Student: The target is beta-hydroxyacyl-ACP dehydratase from Bacteroidales.

Target sequence: MKLTNDMFTIARLDEARHAADIRLNADHLIYRAHFPGQPITPGVCIIKIILELAERFLTTPLRLQQVKNLKFIQPLSPVRHPEATVLFDHLDLTDGTVKLRGSVIHGEIVFTKFSLIARLDAIV

Starting minibinder: MNKIELEVFFENPEDLEPLKKFVLRLVRDLLGAPDFFPSREESDGRFRIEEEGNKLVVTLEQLD

A model of the two together, with the target as the first chain:
Amino acid sequence: MKLTNDMFTIARLDEARHAADIRLNADHLIYRAHFPGQPITPGVCIIKIILELAERFLTTPLRLQQVKNLKFIQPLSPVRHPEATVLFDHLDLTDGTVKLRGSVIHGEIVFTKFSLIARLDAIV
Amino acid sequence: MNKIELEVFFENPEDLEPLKKFVLRLVRDLLGAPDFFPSREESDGRFRIEEEGNKLVVTLEQLD
């Protein structure tokens, strides 16, 4: 299951900086439920978006292994802030383990700060 | 911390079943879990989804 091209689209990938500009799909089923009139991106969806973007930068499937730190600082609304940037400060692959650290931002606004551990998902 | 709890709220009861299906598929894909979740305690990223009033609570088990 992919949220890319369903819940959000990628407007720009900056591979040198590991930054992805995304646009949220305010018409998505999740936003109708969570909440009518005040749509907010659920935290579990934010984690999935981050992982999918990391998979895009590393060109390999990943699975979440651990949440080391995760802070939801401001609500990420597809209406108030349809565009956001996921910026990876660390996207380090070592021995099948990937350290994912960064933020979800728009200009000076910080929506989420994250530090996650993922593993290569060897699909065969 | 041995678990992380994430909340998904809904307002209309009709949204509950589509939302549960979406969240279940999303979490299983996120953790790399098969359709049948193996009963290993610490290495498989175990999860739980519970209904609590007008929300779904997603618990991701981090390890014990």

Tutor: Every structure and every shift in binding here is predicted, not measured.

Student: What happens with isoleucine in place of the binder's Phe9, methionine in place of Glu11 and valine in place of Leu26?

Tutor: The mutant ranks worse, so the starting design remains the current lead. Leu26, on the binder's helix, nestles against target Leu3, Val44, Cys45 and Lys48, whereas the shorter valine reaches only target Met1 and Lys48. Position 9 also loses its backbone hydrogen bond to target His34, so the cost may be shared.

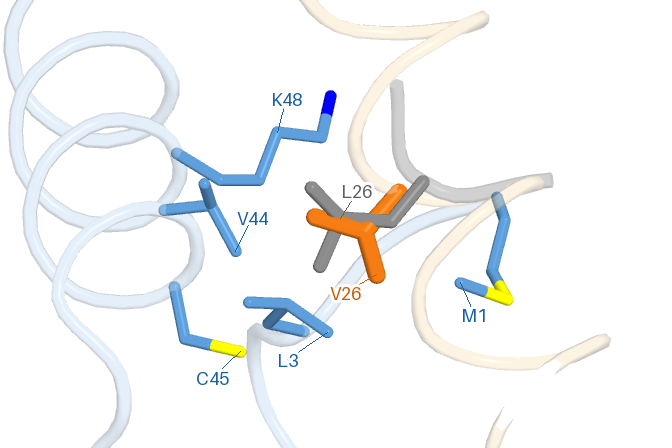
Valine in place of Leu26 near target Leu3, Val44, Cys45 and Lys48, with the old side chain gray, the new one orange and target residues blue. In every panel, a dashed line is a polar contact in that particular model; some don't hold up in repeat predictions, and the text doesn't count them.

Student: And glutamate in place of Leu19, lysine in place of Leu30 and phenylalanine in place of Gln62?

Tutor: Predicted affinity falls steeply, and no reliable binding arrangement emerges. Leu19 normally meets target Ile30 and Ala33, while Leu30 sits among target Ile47, Lys48, Leu51 and Leu64. Burying charges against these largely nonpolar surfaces is probably costly.

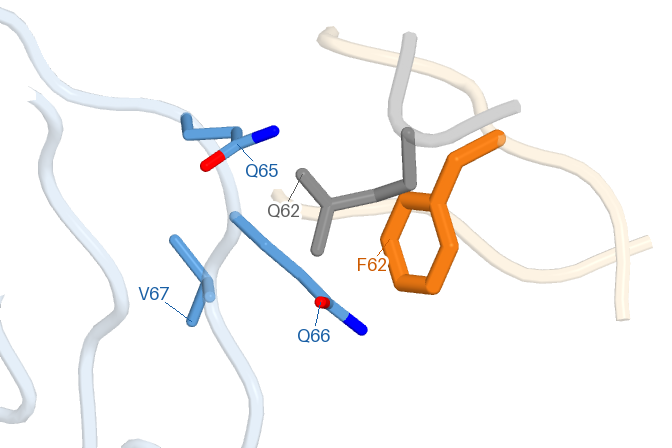
Phenylalanine in place of Gln62, overlaid on the earlier pose, beside target Gln65, Gln66 and Val67.

Student: What about histidine in place of Val8, asparagine in place of Leu30 and phenylalanine in place of Leu31?

Tutor: The calculation strongly disfavors it and cannot place the binder with confidence. In the current lead, Val8 touches target Pro42, and both leucines touch target Leu64. Polar asparagine plausibly suits that greasy site poorly, though its effect isn't isolated.

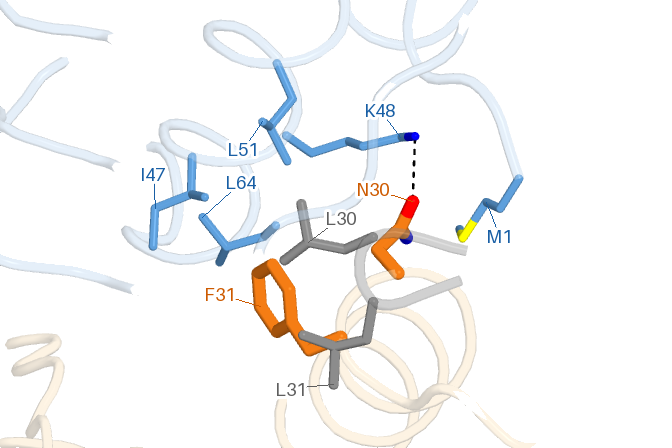
Asparagine in place of Leu30 and phenylalanine in place of Leu31, near target Ile47, Leu51 and Leu64.

Student: Suppose the first strand has serine in place of both Leu6 and Val8, and valine in place of Phe9?

Tutor: Computed binding goes down sharply. The original side chains cover target Val44, Phe72, Pro42, His34 and Phe35. Their smaller replacements at most graze the target, and the binder shifts, suggesting that this strand anchors it.

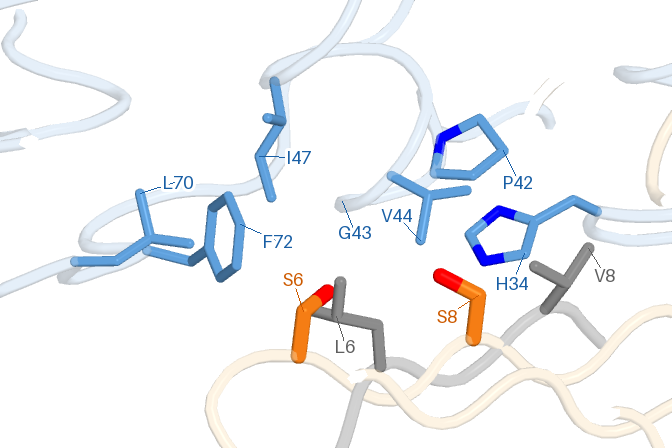
Serine in place of Leu6 and Val8, near target Pro42, Val44 and Phe72.

Student: How about phenylalanine in place of Glu7, valine in place of Arg25 and methionine in place of Leu26?

Tutor: It ranks about the same and isn't kept. Methionine, flexible and nonpolar, preserves leucine's contacts with target Leu3, Val44, Cys45 and Lys48. Val25 settles against target Met1, while position 7 stays peripheral.

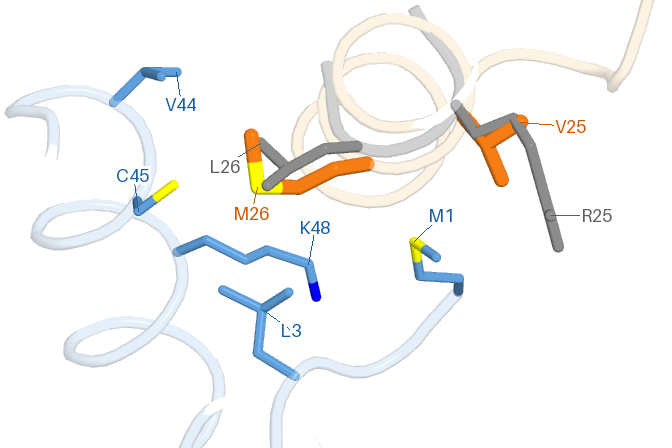
Methionine in place of Leu26 and valine in place of Arg25, near target Met1, Leu3, Val44 and Cys45.

Student: What follows from aspartate in place of Leu6, lysine in place of Glu7 and isoleucine in place of Leu26?

Tutor: Predicted affinity falls. Asp6 hydrogen-bonds to the backbone of target Gly43 and Val44 but gives up target Phe72. Ile26 loses target Val44 and Cys45, as valine does, so branching near the backbone may fit badly here.

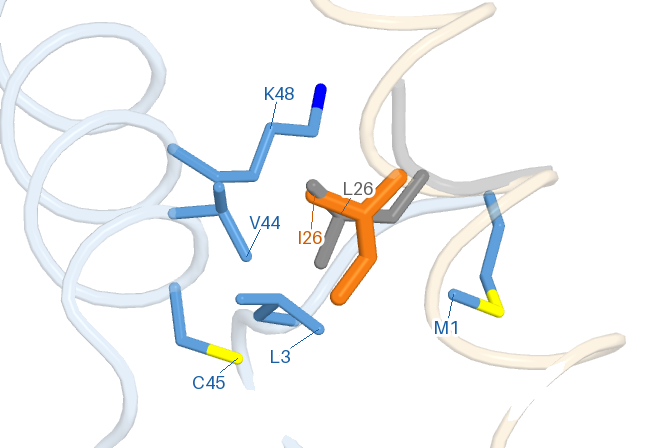
Isoleucine in place of Leu26, with target Leu3, Val44, Cys45 and Lys48.

Student: And asparagine in place of Phe9, glutamine in place of Asp15 and tryptophan in place of Asp29?

Tutor: This one is disfavored by the calculation. Asn9 adds a hydrogen bond to target His34, but the salt bridges from Asp15 to target Arg32 and from Asp29 to target Lys48 disappear. Those losses may outweigh the gain.

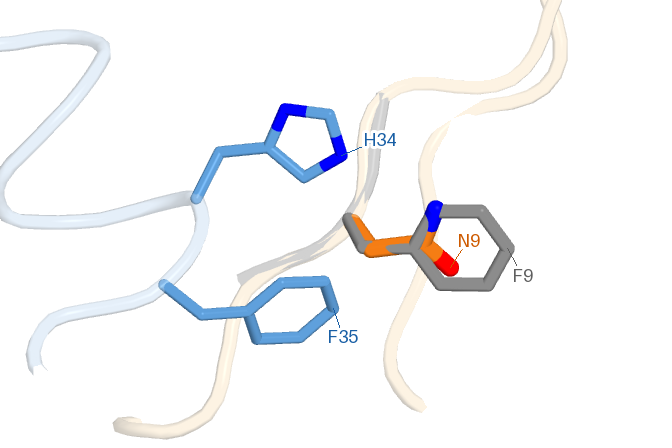
Asparagine in place of Phe9, beside target His34 and Phe35.

Student: What of glutamate in place of both Phe9 and Arg25, with methionine in place of Leu30?

Tutor: Computed binding is essentially unchanged, and the current lead stays. Glu9 retains the backbone hydrogen bond to target His34, so a ring seems dispensable there. Met30 loses target Leu51 but holds the site's other contacts, and Glu25 rests against target Met1.

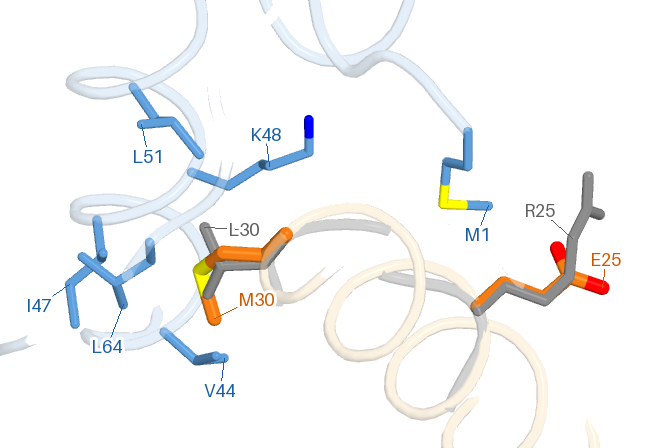
Methionine in place of Leu30 and glutamate in place of Arg25, near target Met1, Ile47, Leu51 and Leu64.

Student: How do valine in place of Glu7, alanine in place of Asp15 and tryptophan in place of Gln62 fare?

Tutor: They rank about level with the current lead and aren't adopted. Ala15 forfeits the salt bridge to target Arg32. On the third strand, Trp62 still lies against target Gln66 and Val67, without glutamine's hydrogen bond. Neither polar link looks essential, though a new contact between binder Ile4 and target Leu70 may compensate.

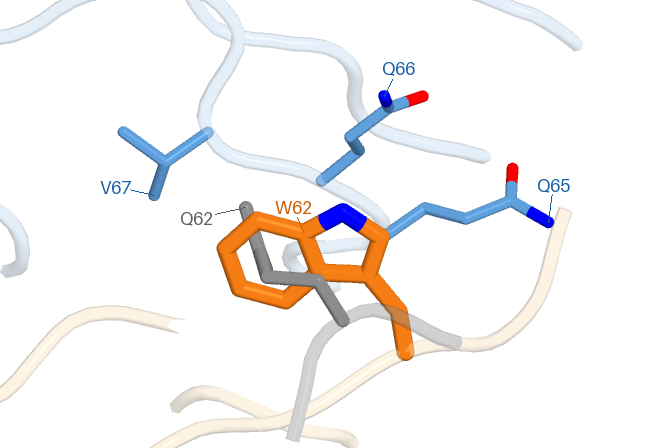
Tryptophan in place of Gln62, beside target Gln65, Gln66 and Val67.

Student: And alanine in place of Phe9, methionine in place of Phe10 and isoleucine in place of Gln62?

Tutor: Computed binding goes down. Ala9 lets go of target His34 and Phe35, Met10 leaves target Ala33, and Ile62 keeps only a nonpolar contact with target Val67. Each change thins the interface, so none can be singled out.

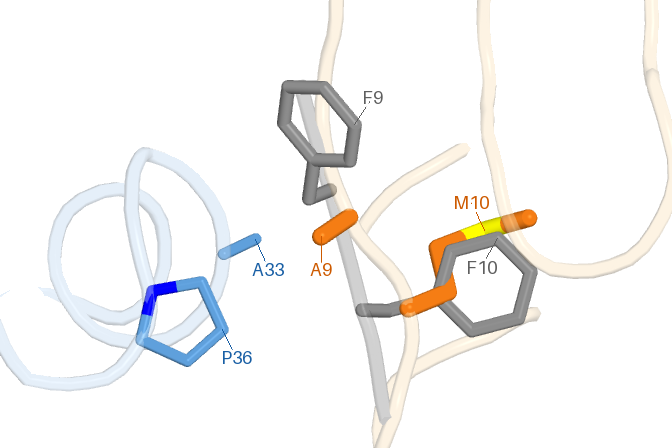
Alanine in place of Phe9 and methionine in place of Phe10, near target Ala33 and Pro36, with the old binder overlaid on the new pose.

Student: What about tryptophan in place of both Arg25 and Gln62, plus glutamate in place of Asp29?

Tutor: Predicted affinity holds roughly steady, so nothing carries forward. Trp25 spreads over target Met1, Lys2 and Leu3, but Glu29 loses aspartate's hydrogen bond to target Met1 and salt bridge to target Lys48. Gains and losses may cancel.

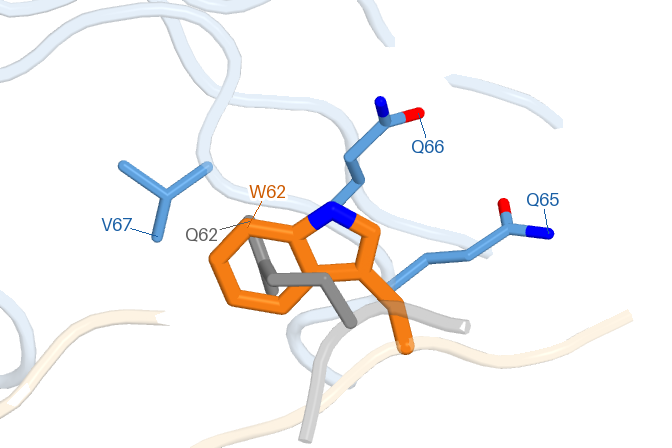
Tryptophan in place of Gln62, with target Gln65, Gln66 and Val67.

Student: Suppose we have lysine in place of Leu6, glutamine in place of Glu7 and glutamate in place of Asp29?

Tutor: The mutant ranks far worse, and its position on the target is uncertain. Since Glu29 and other changes at position 7 appear in neutral mutants, suspicion falls on Lys6, which puts a charge where leucine meets target Val44 and Phe72.

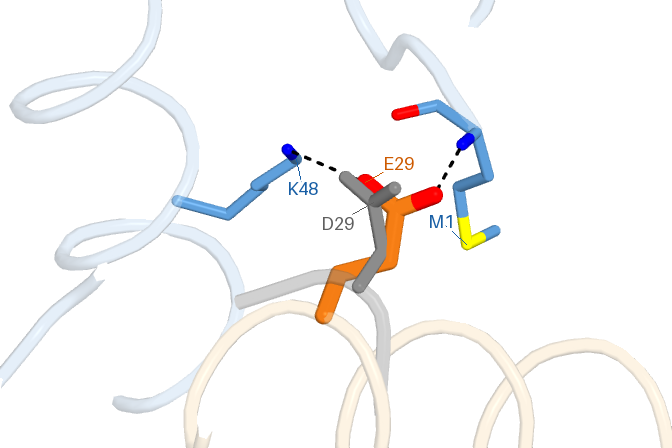
Glutamate in place of Asp29, near target Met1 and Lys48.

Student: What happens with tryptophan in place of Phe22, isoleucine in place of Leu30 and valine in place of the binder's Ala33?

Tutor: Predicted affinity rises, and this mutant becomes the current lead. On the helix, Trp22 keeps phenylalanine's contacts with target Met1, Leu3, His28 and Ile30, and its larger ring also reaches target Cys45. Binder Ile30 preserves leucine's contacts, including the backbone hydrogen bond with target Leu64, while Val33, in a loop, makes no lasting contact. Fuller packing by tryptophan is a plausible cause, but the changes arrive together.

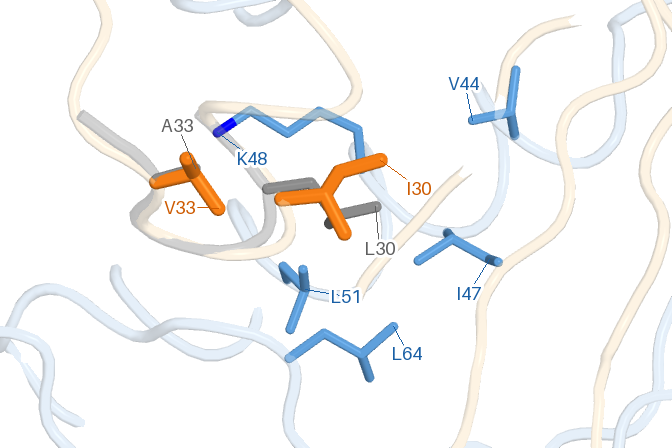
Isoleucine in place of Leu30 and valine in place of binder Ala33, with target Ile47, Lys48, Leu51 and Leu64.

Student: From there, what about asparagine in place of Glu11, glutamate in place of Arg25 and leucine in place of Gly45?

Tutor: The calculation favors it, and all three join the current lead. Where glycine has no stable contact, Leu45 on the second strand lies across target Leu64, Gln65 and Gln66. Asn11 keeps the backbone hydrogen bond with target Ala33, and Glu25 leans on target Met1. The added surface may outweigh lost contacts with target Pro36 and Val67.

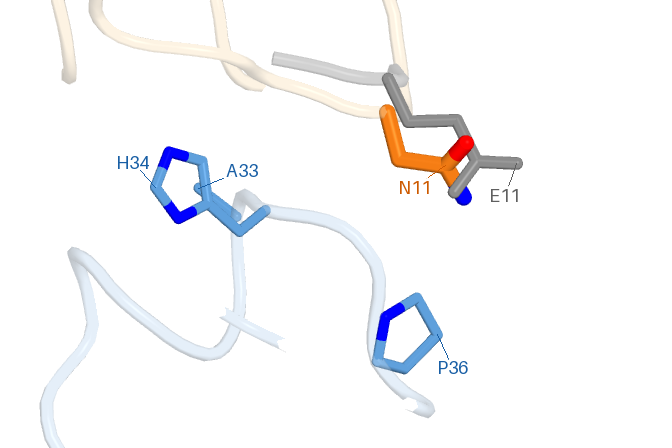
Asparagine in place of Glu11, beside target Ala33, His34 and Pro36.

Student: And isoleucine in place of Leu19, with phenylalanine in place of both Leu26 and Leu31?

Tutor: Computed binding goes down a long way. Phe26 keeps most of leucine's neighbors, but Phe31 only brushes target Leu64. Binder Ile30 also loses target Ile47, and Asn11 its bond to target Ala33. Bulky rings may unseat the helix, although Ile19 gains contacts, and the size of the drop isn't fully explained.

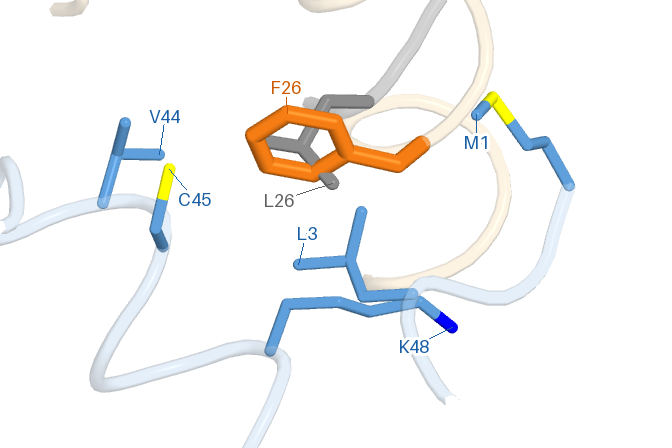
Phenylalanine in place of Leu26, among target Leu3, Val44, Cys45 and Lys48.

Student: How about lysine in place of Asn2, leucine in place of Asp15 and valine in place of Leu26?

Tutor: It ranks far worse than the current lead. Lys2 hardly engages the target, and Leu15 maintains contact with target Ala33. Val26 again misses target Leu3, Val44 and Cys45, and binder Asp29 again loses its salt bridge, making valine the likeliest cause.

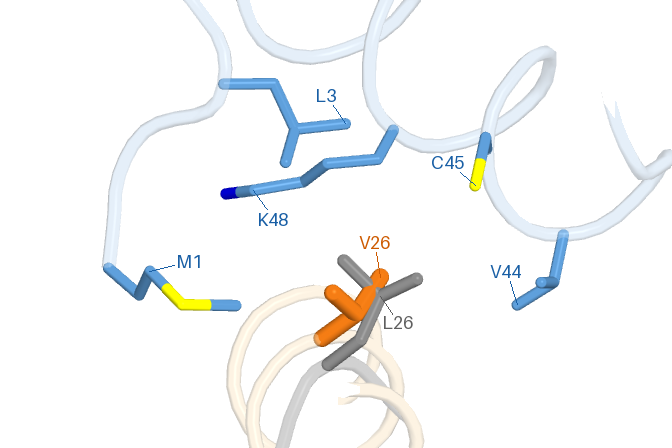
Valine in place of Leu26, with target Met1, Leu3, Val44, Cys45 and Lys48.

Student: What of serine in place of Phe9, tyrosine in place of Asn11 and methionine in place of the binder's Ile30?

Tutor: Predicted affinity falls. Ser9 trades target His34 for Phe35, and Met30 loses target Leu51, though Tyr11 gains target Pro36. Methionine is tolerated in an earlier mutant, so Ser9 or the combination may be responsible.

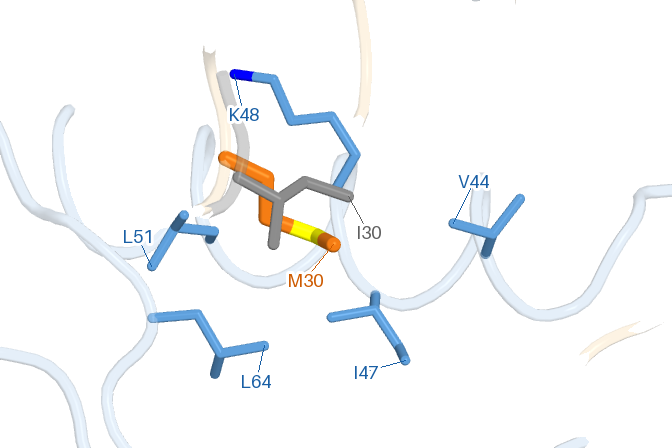
Methionine in place of binder Ile30, near target Ile47, Lys48, Leu51 and Leu64.

Student: Which design is best overall?

Tutor: The one combining Asn11, Trp22, Glu25, Ile30, Val33 and Leu45. It ranks far better than the start, and its interface is confidently predicted.

Final sequence: MNKIELEVFFNNPEDLEPLKKWVLELVRDILGVPDFFPSREESDLRFRIEEEGNKLVVTLEQLD

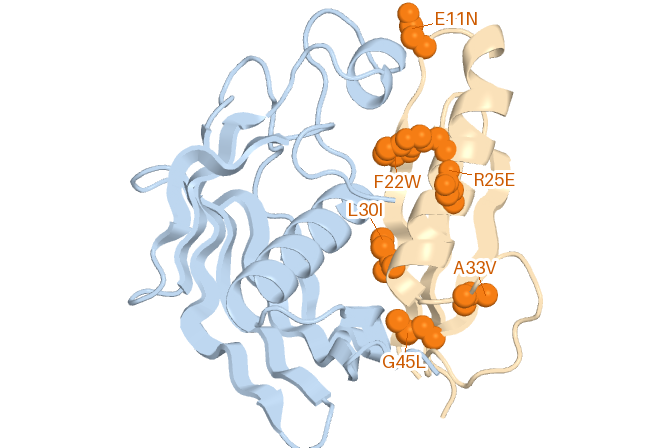
The final complex, with the target pale blue, the binder pale orange and side chains that differ from the start as orange spheres.

Student: So what does this target want from a binder?

Tutor: The predictions favor a closely fitted nonpolar helix face, though each preference is inferred from grouped changes. That means a large aromatic at binder position 22, leucine or methionine at 26 to reach target Val44 and Cys45, and isoleucine or leucine at 30 beside target Ile47 and Leu51. On the strands, they favor Leu6 against target Phe72 and Leu45 along target Leu64 to Gln66. Around that core, they support keeping Asp29 paired with target Lys48, position 11 backbone-bonded to target Ala33, and position 9 close to target His34.

They disfavor mutants with charged or small polar residues at 6 or 30, valine or isoleucine at 26, phenylalanine at 31, or small side chains at 9. Positions 25 and 62 appear more forgiving.